Target, a DUF982 domain-containing protein from Bradyrhizobium: MAIYLHLQTHGMAPKEIACITKAYEQTLRALCVKDRDDPLTELVAKTIIKFAQTGIKDPALISAQAISELEMR

Starting nanobody, numbered sequentially along the chain rather than by an antibody scheme: EVQLQASGGGLVQAGGSLRLSCAASRSDSRMVKTGWYRQAPGKQRELVASILYNGRTRYPDSVKGRFAISRDNAENTVYLQMNSLKPEDTAVYYCNTLVDVDEEFWGQGTQVTVSS

A model of the two together, with the target as the first chain:
């Protein structure tokens, strides 16, 4: 679990945390990030939270937006 | 205060090759995401290759199969191998990296000119 993810979700509602966590895990799987200590995990966490904060509530859509940003932007 | 040194540009004929280099000034910098971008006069800057810390790479269709991005872990340097160059590839090429997720750095541009 990325440290950024833990710090930024402190105090959020449980439903929001579950959504972000699901999007995060889905994104790590899609990018083939196997090592939980890989510094890429922190960048993924930051990107997931960025898109969640825009109001997107669907974990799959958050993940798709994050992957697009990480790979093609 | 990471500085990026981009080099390797020049003049080549169509069909030729060039290899661009982007070296970080500090060997302890974690380049979590690095991209090569290009900008031709009158056009918007566009991504031409990206590499993530785990080695995953992506390319737009316009250069796929001709350009290859790679990273030398020992030298903290990212390369762009450009093959089968076309006049349309003429541009200033820039490297960009994210260090430790919070800091974005750009190298100076290097001119690539492809003559017909």
């Amino acid at each position: 679990m990325a440290i950024y993810l833990h710090l930024q979700t402190h105090g959020m509602a449980p439903k929001e945390i579950a959504c972000i966590t699901k999007a995060y895990e889905q994104t790590l799987r899609a990018l083939c990030v196997k090592d939980r200590d890989d510094p890429l995990t922190e960048l993924v966490a930051k990107t997931i939270i960025k898109f969640a904060q825009t109001g997107i509530k669907d974990p799959a859509l958050i993940s798709a937006q994050a992957i697009s940003e990480l790979e093609m932007r | 205060e990471v500085q990026l040194q981009a080099s390797g540009g020049g003049l080549v004929q169509a069909g030729g090759s060039l290899r661009l280099s982007c070296a970080a000034s500090r060997s302890d910098s974690r380049m979590v995401k690095t991209g090569w971008y290009r900008q031709a006069p009158g056009k918007q800057r566009e991504l031409v290759a990206s590499i993530l810390y785990n080695g995953r790479t992506r390319y737009p269709d316009s250069v796929k199969g001709r350009f290859a991005i790679s990273r030398d872990n020992a030298e903290n340097t990212v390369y762009l191998q450009m093959n089968s160059l076309k006049p349309e590839d003429t541009a200033v090429y820039y490297c960009n990296t994210l260090v430790d997720v919070d800091e974005e750095f750009w190298g100076q541009g290097t001119q690539v000119t492809v003559s017909s």

All structures and effects on binding described here were computed, not measured.

## Design 1: L98→W

Relative to the starting nanobody, L98→W in CDR3 was predicted to bind better. Tryptophan lay against target L43, as leucine had, and its broader ring may have covered that helical side chain more fully. Binder K33 also gained contact with target L43, though it lost a hydrogen bond to the backbone of target L70. The edit was kept.

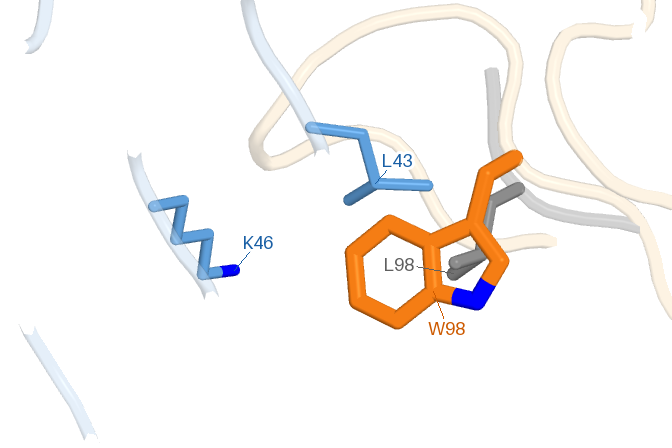
L98→W near target L43 and K46, with the old side chain in gray, the new one in orange and target residues in blue. The close-ups each come from a single predicted structure, whose polar contacts are dashed; the discussion ignores those that don't recur across predictions.

## Design 2: L52→W, N54→R

The CDR2 mutant with L52→W and N54→R was expected to bind far less avidly than the best design so far. No reliable complex emerged. Binder L52 had rested on target L31 and L40, while N54 had hydrogen-bonded to the backbone of target L31 and C32. Either larger replacement could have crowded this patch.

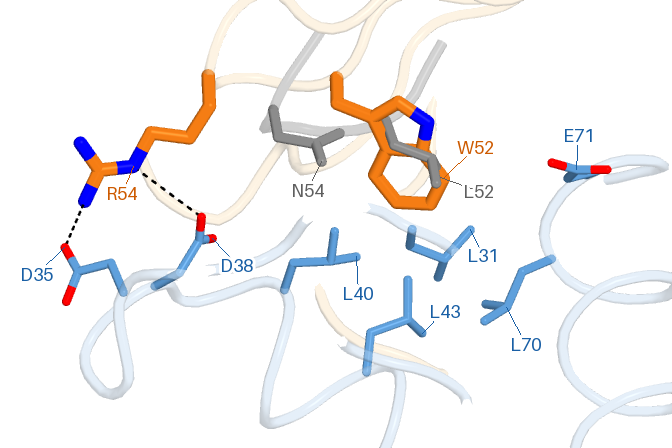
L52→W and N54→R near target L31, D38, L40 and E71.

## Design 3: Y53→P, R58→L, Y59→M

The predicted outcome for Y53→P, R58→L and Y59→M, all in CDR2, was a large loss against the best design so far. The binder could not be placed with confidence. Its Y53 had touched target P39, R58 had formed a salt bridge with target E71, and Y59 had only grazed target M72. Leucine removed a charge and proline may have strained the loop, but their effects could not be separated.

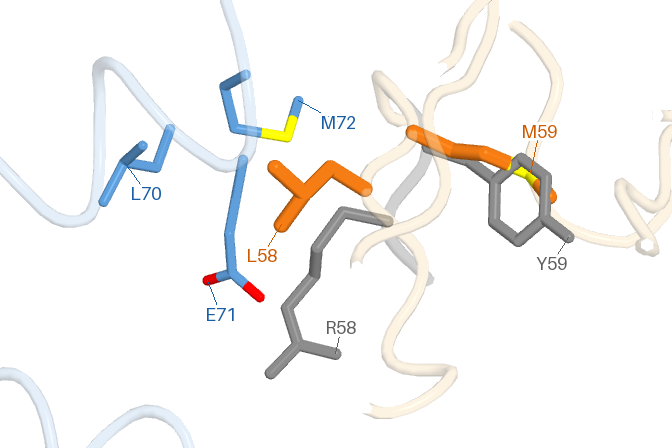
R58→L and Y59→M, laid onto the earlier design's pose, near target L70, E71 and M72.

## Design 4: S50→H, Y53→F

With S50→H and Y53→F swapped into CDR2, the nanobody ended up a much weaker predicted binder than the best design so far. Its position on the target became uncertain. Phenylalanine retained the ring that had met target P39, so suspicion fell more on histidine, which may have been unable to reproduce serine's hydrogen bond to the backbone of target E71.

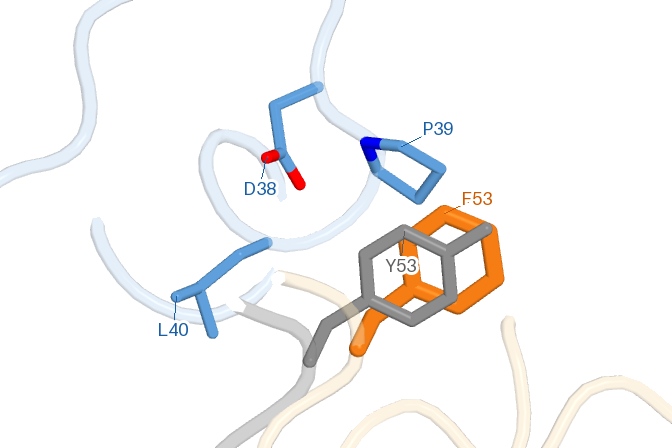
Y53→F near target D38, P39 and L40.

## Design 5: N54→D

Predicted affinity for the CDR2 variant N54→D fell far below that of the best design so far. No dependable binding mode remained. Asparagine had hydrogen-bonded to the backbone of target L31 and C32. Aspartate has nearly the same shape but cannot donate hydrogen bonds to backbone carbonyls, and its charge may also have been unwelcome near target D38.

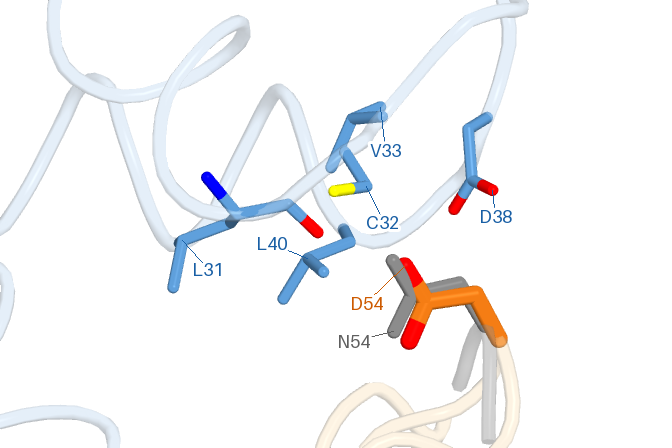
N54→D, laid onto the earlier design's pose, near target L31, C32 and D38.

## Design 6: Y53→G, R56→K

Swapping Y53→G and R56→K into CDR2 was predicted to leave the nanobody far weaker than the best design so far. The model settled on no clear complex. Glycine removed the side chain that had covered target P39. Binder R56 had hydrogen-bonded to the backbone of target A30, leaned on L31 and formed a salt bridge with E71. Lysine kept the charge but perhaps could not serve all those partners at once.

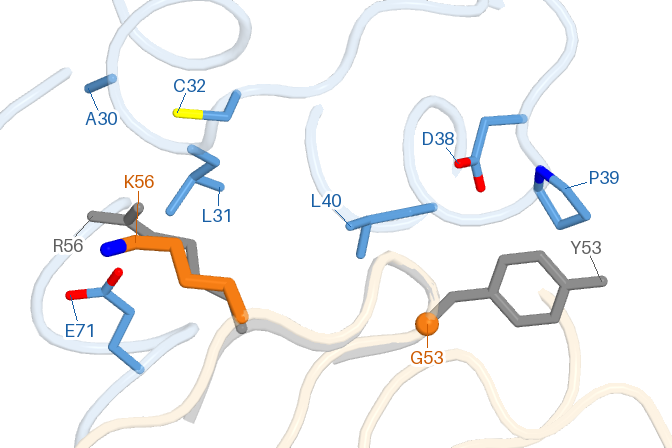
Y53→G and R56→K near target A30, L31, P39 and E71.

## Design 7: R56→Y

Relative to the best design so far, R56→Y in CDR2 was predicted to bind far worse. The variant had no trustworthy placement. Tyrosine could not replace the salt bridge to target E71, and its rigid ring may have fitted poorly beside target A30 and L31. Made alone, this edit pointed directly to the importance of binder R56.

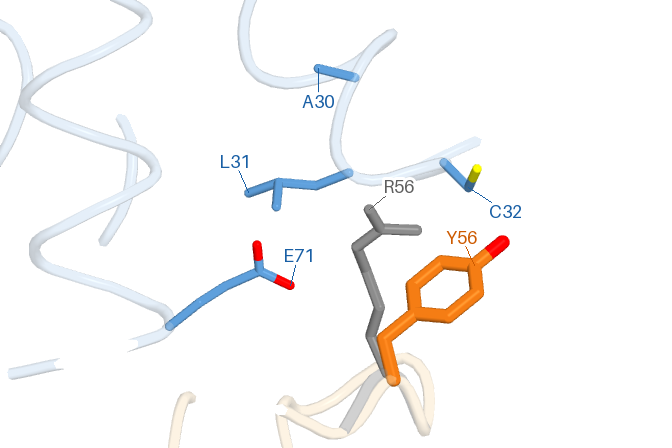
R56→Y, laid onto the earlier design's pose, near target A30, L31 and E71.

## Design 8: L52→M, R56→K, W98→F

The mutant with L52→M and R56→K in CDR2 and W98→F in CDR3 was expected to bind much less avidly than the best design so far. Its contacts could not be established. Although chemically conservative, the edits together altered the side chains facing target L31, L40, L43 and E71. The recurrence of R56→K suggested, without proving, that positive charge alone was insufficient there.

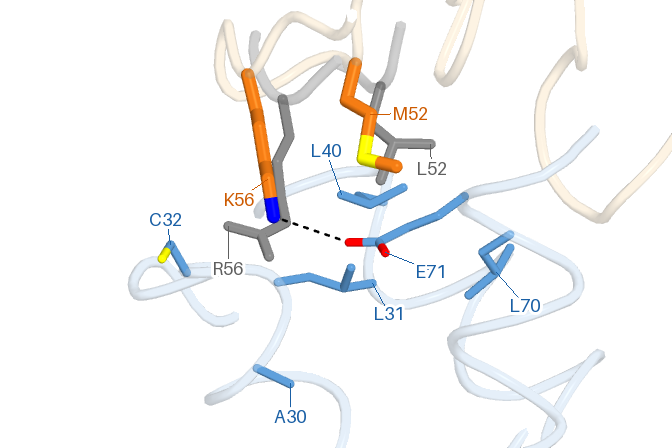
L52→M and R56→K near target A30, L31, L40 and E71.

## Design 9: Y53→R, W98→R

The predicted outcome for Y53→R in CDR2 with W98→R in CDR3 was a gain over the best design so far. Binder R53 kept tyrosine's contact with target P39 and added a salt bridge to target D38. Binder R98 still lay against target L43, and K33 recovered its hydrogen bond to the backbone of target L70. The new charge pair was a plausible contributor, though neither edit was tested alone. Both were carried forward.

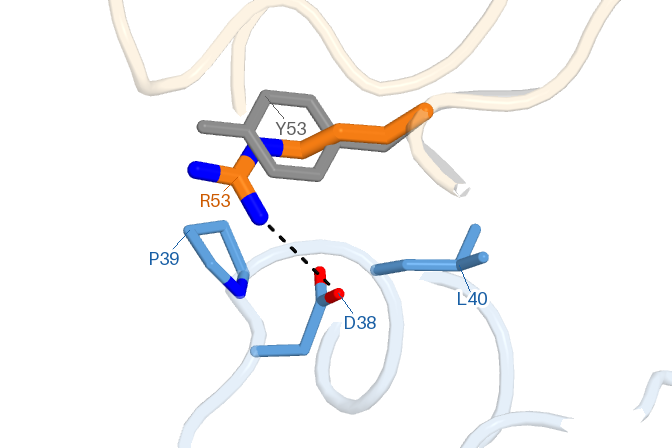
Y53→R near target D38, P39 and L40.

## Design 10: R56→G, Y59→W

With R56→G and Y59→W in CDR2, the nanobody ended up a far weaker predicted binder than the best design so far. No convincing complex formed in the model. Glycine stripped away the side chain that had reached target A30, L31 and E71. That seemed the likelier cause, since binder Y59 had only brushed target M72.

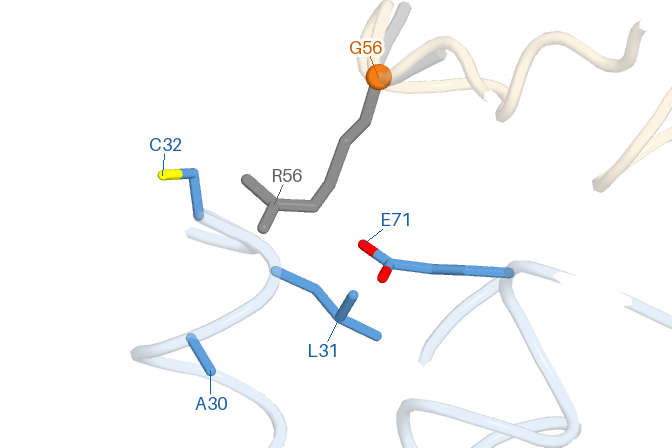
R56→G near target A30, L31, C32 and E71.

## Design 11: S50→H, L52→Y, D102→Y

Predicted affinity for the variant with S50→H and L52→Y in CDR2 and D102→Y in CDR3 dropped far below that of the best design so far. The binding mode was left unresolved. Rings replaced both the serine bonded to the backbone of target E71 and the leucine resting on target L31 and L40. Binder D102's salt bridge to target K46 was also forfeited, so several causes were possible.

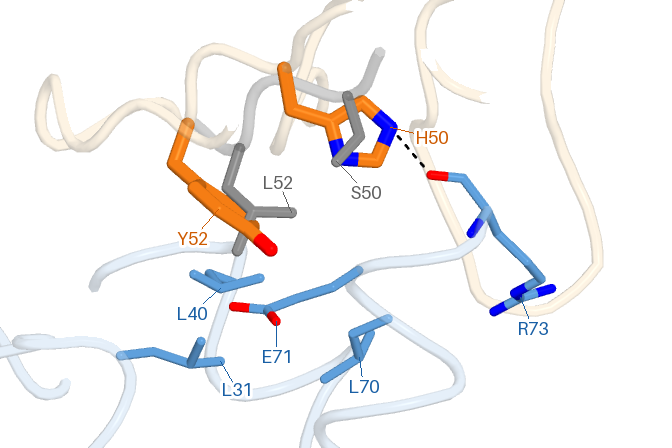
S50→H and L52→Y near target L31, L40 and E71.

## Design 12: R58→L

Swapping R58→L into CDR2 was predicted to leave the nanobody much weaker than the best design so far. Leucine still touched target E71 but lost arginine's salt bridge to it and the contact with target M72. Binder Y37 and P60 also lost packing against target R73 and M72, respectively, despite a new salt bridge from binder D100 to target K46. A purely hydrophobic side chain may have been a poor neighbor for the glutamate.

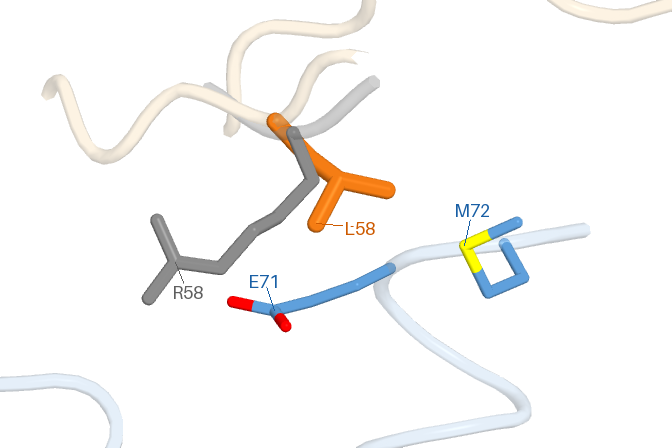
R58→L near target E71 and M72.

## Design 13: S29→M, R53→K, R58→Q

Relative to the best design so far, S29→M in CDR1 with R53→K and R58→Q in CDR2 was predicted to bind worse. Serine had skimmed target P39, whereas methionine found no lasting partner. Binder K53 stayed on target P39 without the salt bridge to D38, and Q58 stayed on target E71 and M72 without the salt bridge to E71. Binder R56 also lost its hydrogen bond to target A30. Any of these changes could have contributed.

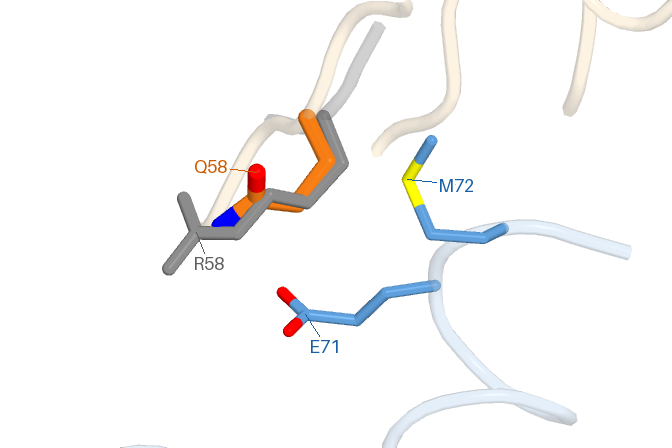
R58→Q near target E71 and M72.

## Design 14: S50→R, L52→F, R56→I

The CDR2 mutant with S50→R, L52→F and R56→I was expected to bind less avidly than the best design so far. Binder R50 kept the hydrogen bond to the backbone of target E71 and added one to R73, while F52 extended leucine's contacts to target L70 and E71. Larger residues could therefore fit at both positions. Binder I56, however, touched only target C32, and the loss of arginine's interactions may have outweighed the additions.

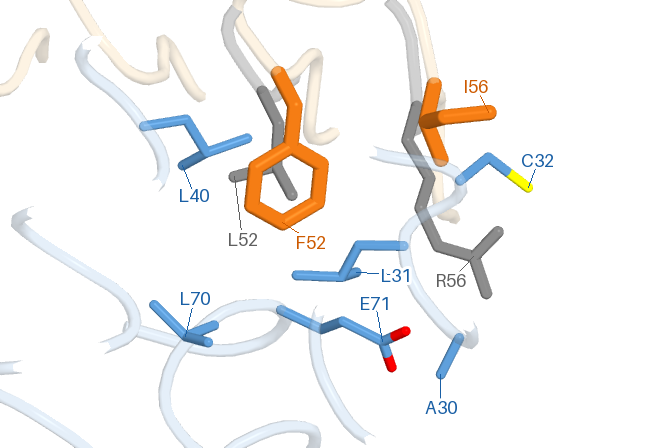
L52→F and R56→I near target L31, C32, L40, L70 and E71.

## Design 15: R58→S

The predicted outcome for R58→S in CDR2, compared with the best design so far, was roughly a wash. Serine gave up the salt bridge to target E71 and the contact with M72, but hydrogen-bonded to E71. Set beside R58→L, this suggested that polarity mattered more here than charge or length. The edit was not kept.

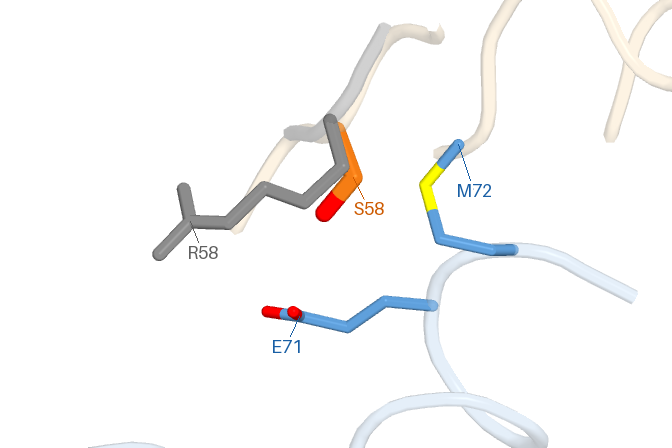
R58→S near target E71 and M72.

## Design 16: D28→N, R58→K, V101→P

With D28→N in CDR1, R58→K in CDR2 and V101→P in CDR3, the nanobody ended up a stronger predicted binder than the best design so far. Neither residue at binder position 28 made steady target contact. Binder K58 lay against target E71 and M72 without arginine's salt bridge. Binder P101 only grazed target K46, giving up valine's backbone hydrogen bond to it and the contact with E42. Binder R30 and R53 gained contacts with target P39 and L40, respectively, but the contacts did not clearly explain the improvement. All three edits were carried forward.

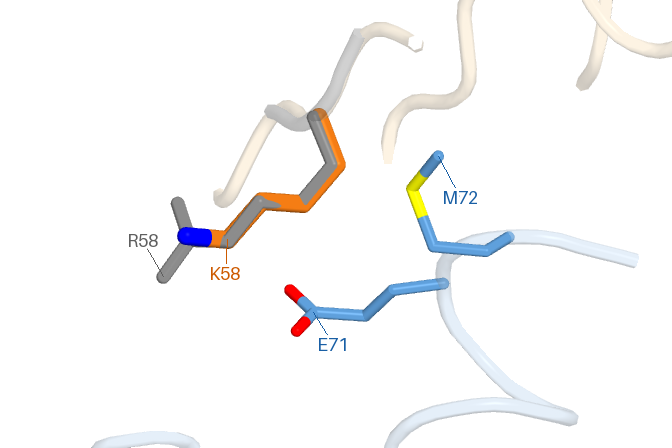
R58→K near target E71 and M72.

## Design 17: R56→L, K58→R, R98→W

Predicted affinity for the variant with R56→L and K58→R in CDR2 and R98→W in CDR3 fell far below that of the best design so far. The binder had no credible placement. Binder K58 had touched target E71 and M72, and R98 had only slight contact with target L43. Their replacements had both been tolerated earlier, making R56→L, which removed a salt bridge to target E71, the likeliest cause.

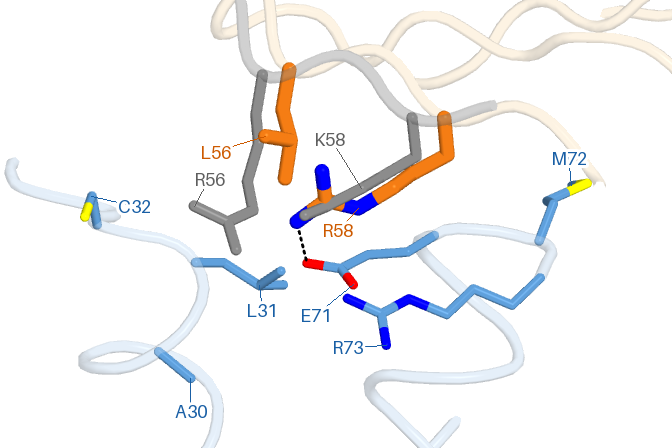
R56→L and K58→R near target L31, E71 and M72.

## The overall best design

Design 16 carried D28→N, Y53→R, R58→K, L98→R and V101→P. It was predicted to bind far better than the starting nanobody, with a confidently modelled interface.

Final sequence: EVQLQASGGGLVQAGGSLRLSCAASRSNSRMVKTGWYRQAPGKQRELVASILRNGRTKYPDSVKGRFAISRDNAENTVYLQMNSLKPEDTAVYYCNTRVDPDEEFWGQGTQVTVSS

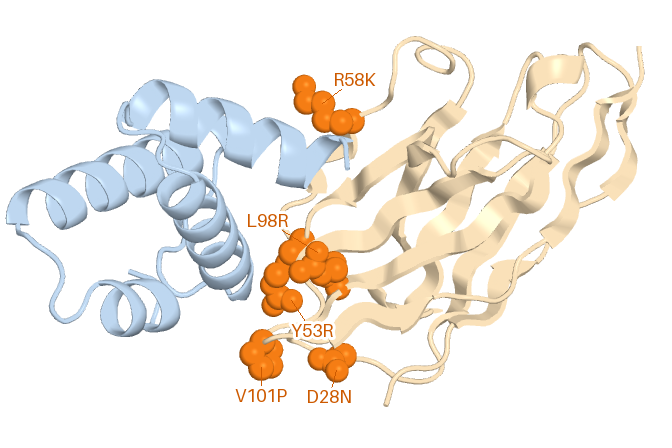
The final complex, with the target in pale blue, the binder in pale orange and side chains that differ from the start as orange spheres.

## What this target wants

The predictions favored hydrophobic cover for target L31, P39, L40 and L43, supplied largely by binder V32 and L52, and for target M72, supplied by framework L47 and P60. They also retained hydrogen bonds to the target backbone, from binder K33, Y37 and S50 to target L70, E71 and R73, and from binder N54 to target L31 and C32.

CDR2 carried much of the interface. The predictions favored neutral asparagine at binder position 54 and arginine at 56, paired with target E71. Every design that replaced either had weaker predicted binding, so those edits, particularly N54→D and R56→Y, looked like the ones to avoid. Changes to binder S50 and L52 also appeared only in poorer designs, but were never isolated.

Binder position 58 accepted arginine, lysine or serine but not leucine, suggesting a need for a polar side chain. Arginine at 53, facing target D38, was favored in combination with R98. In CDR3, tryptophan was preferred to leucine at 98 and arginine was tolerated, while binder D102 supplied a negative partner for target K46.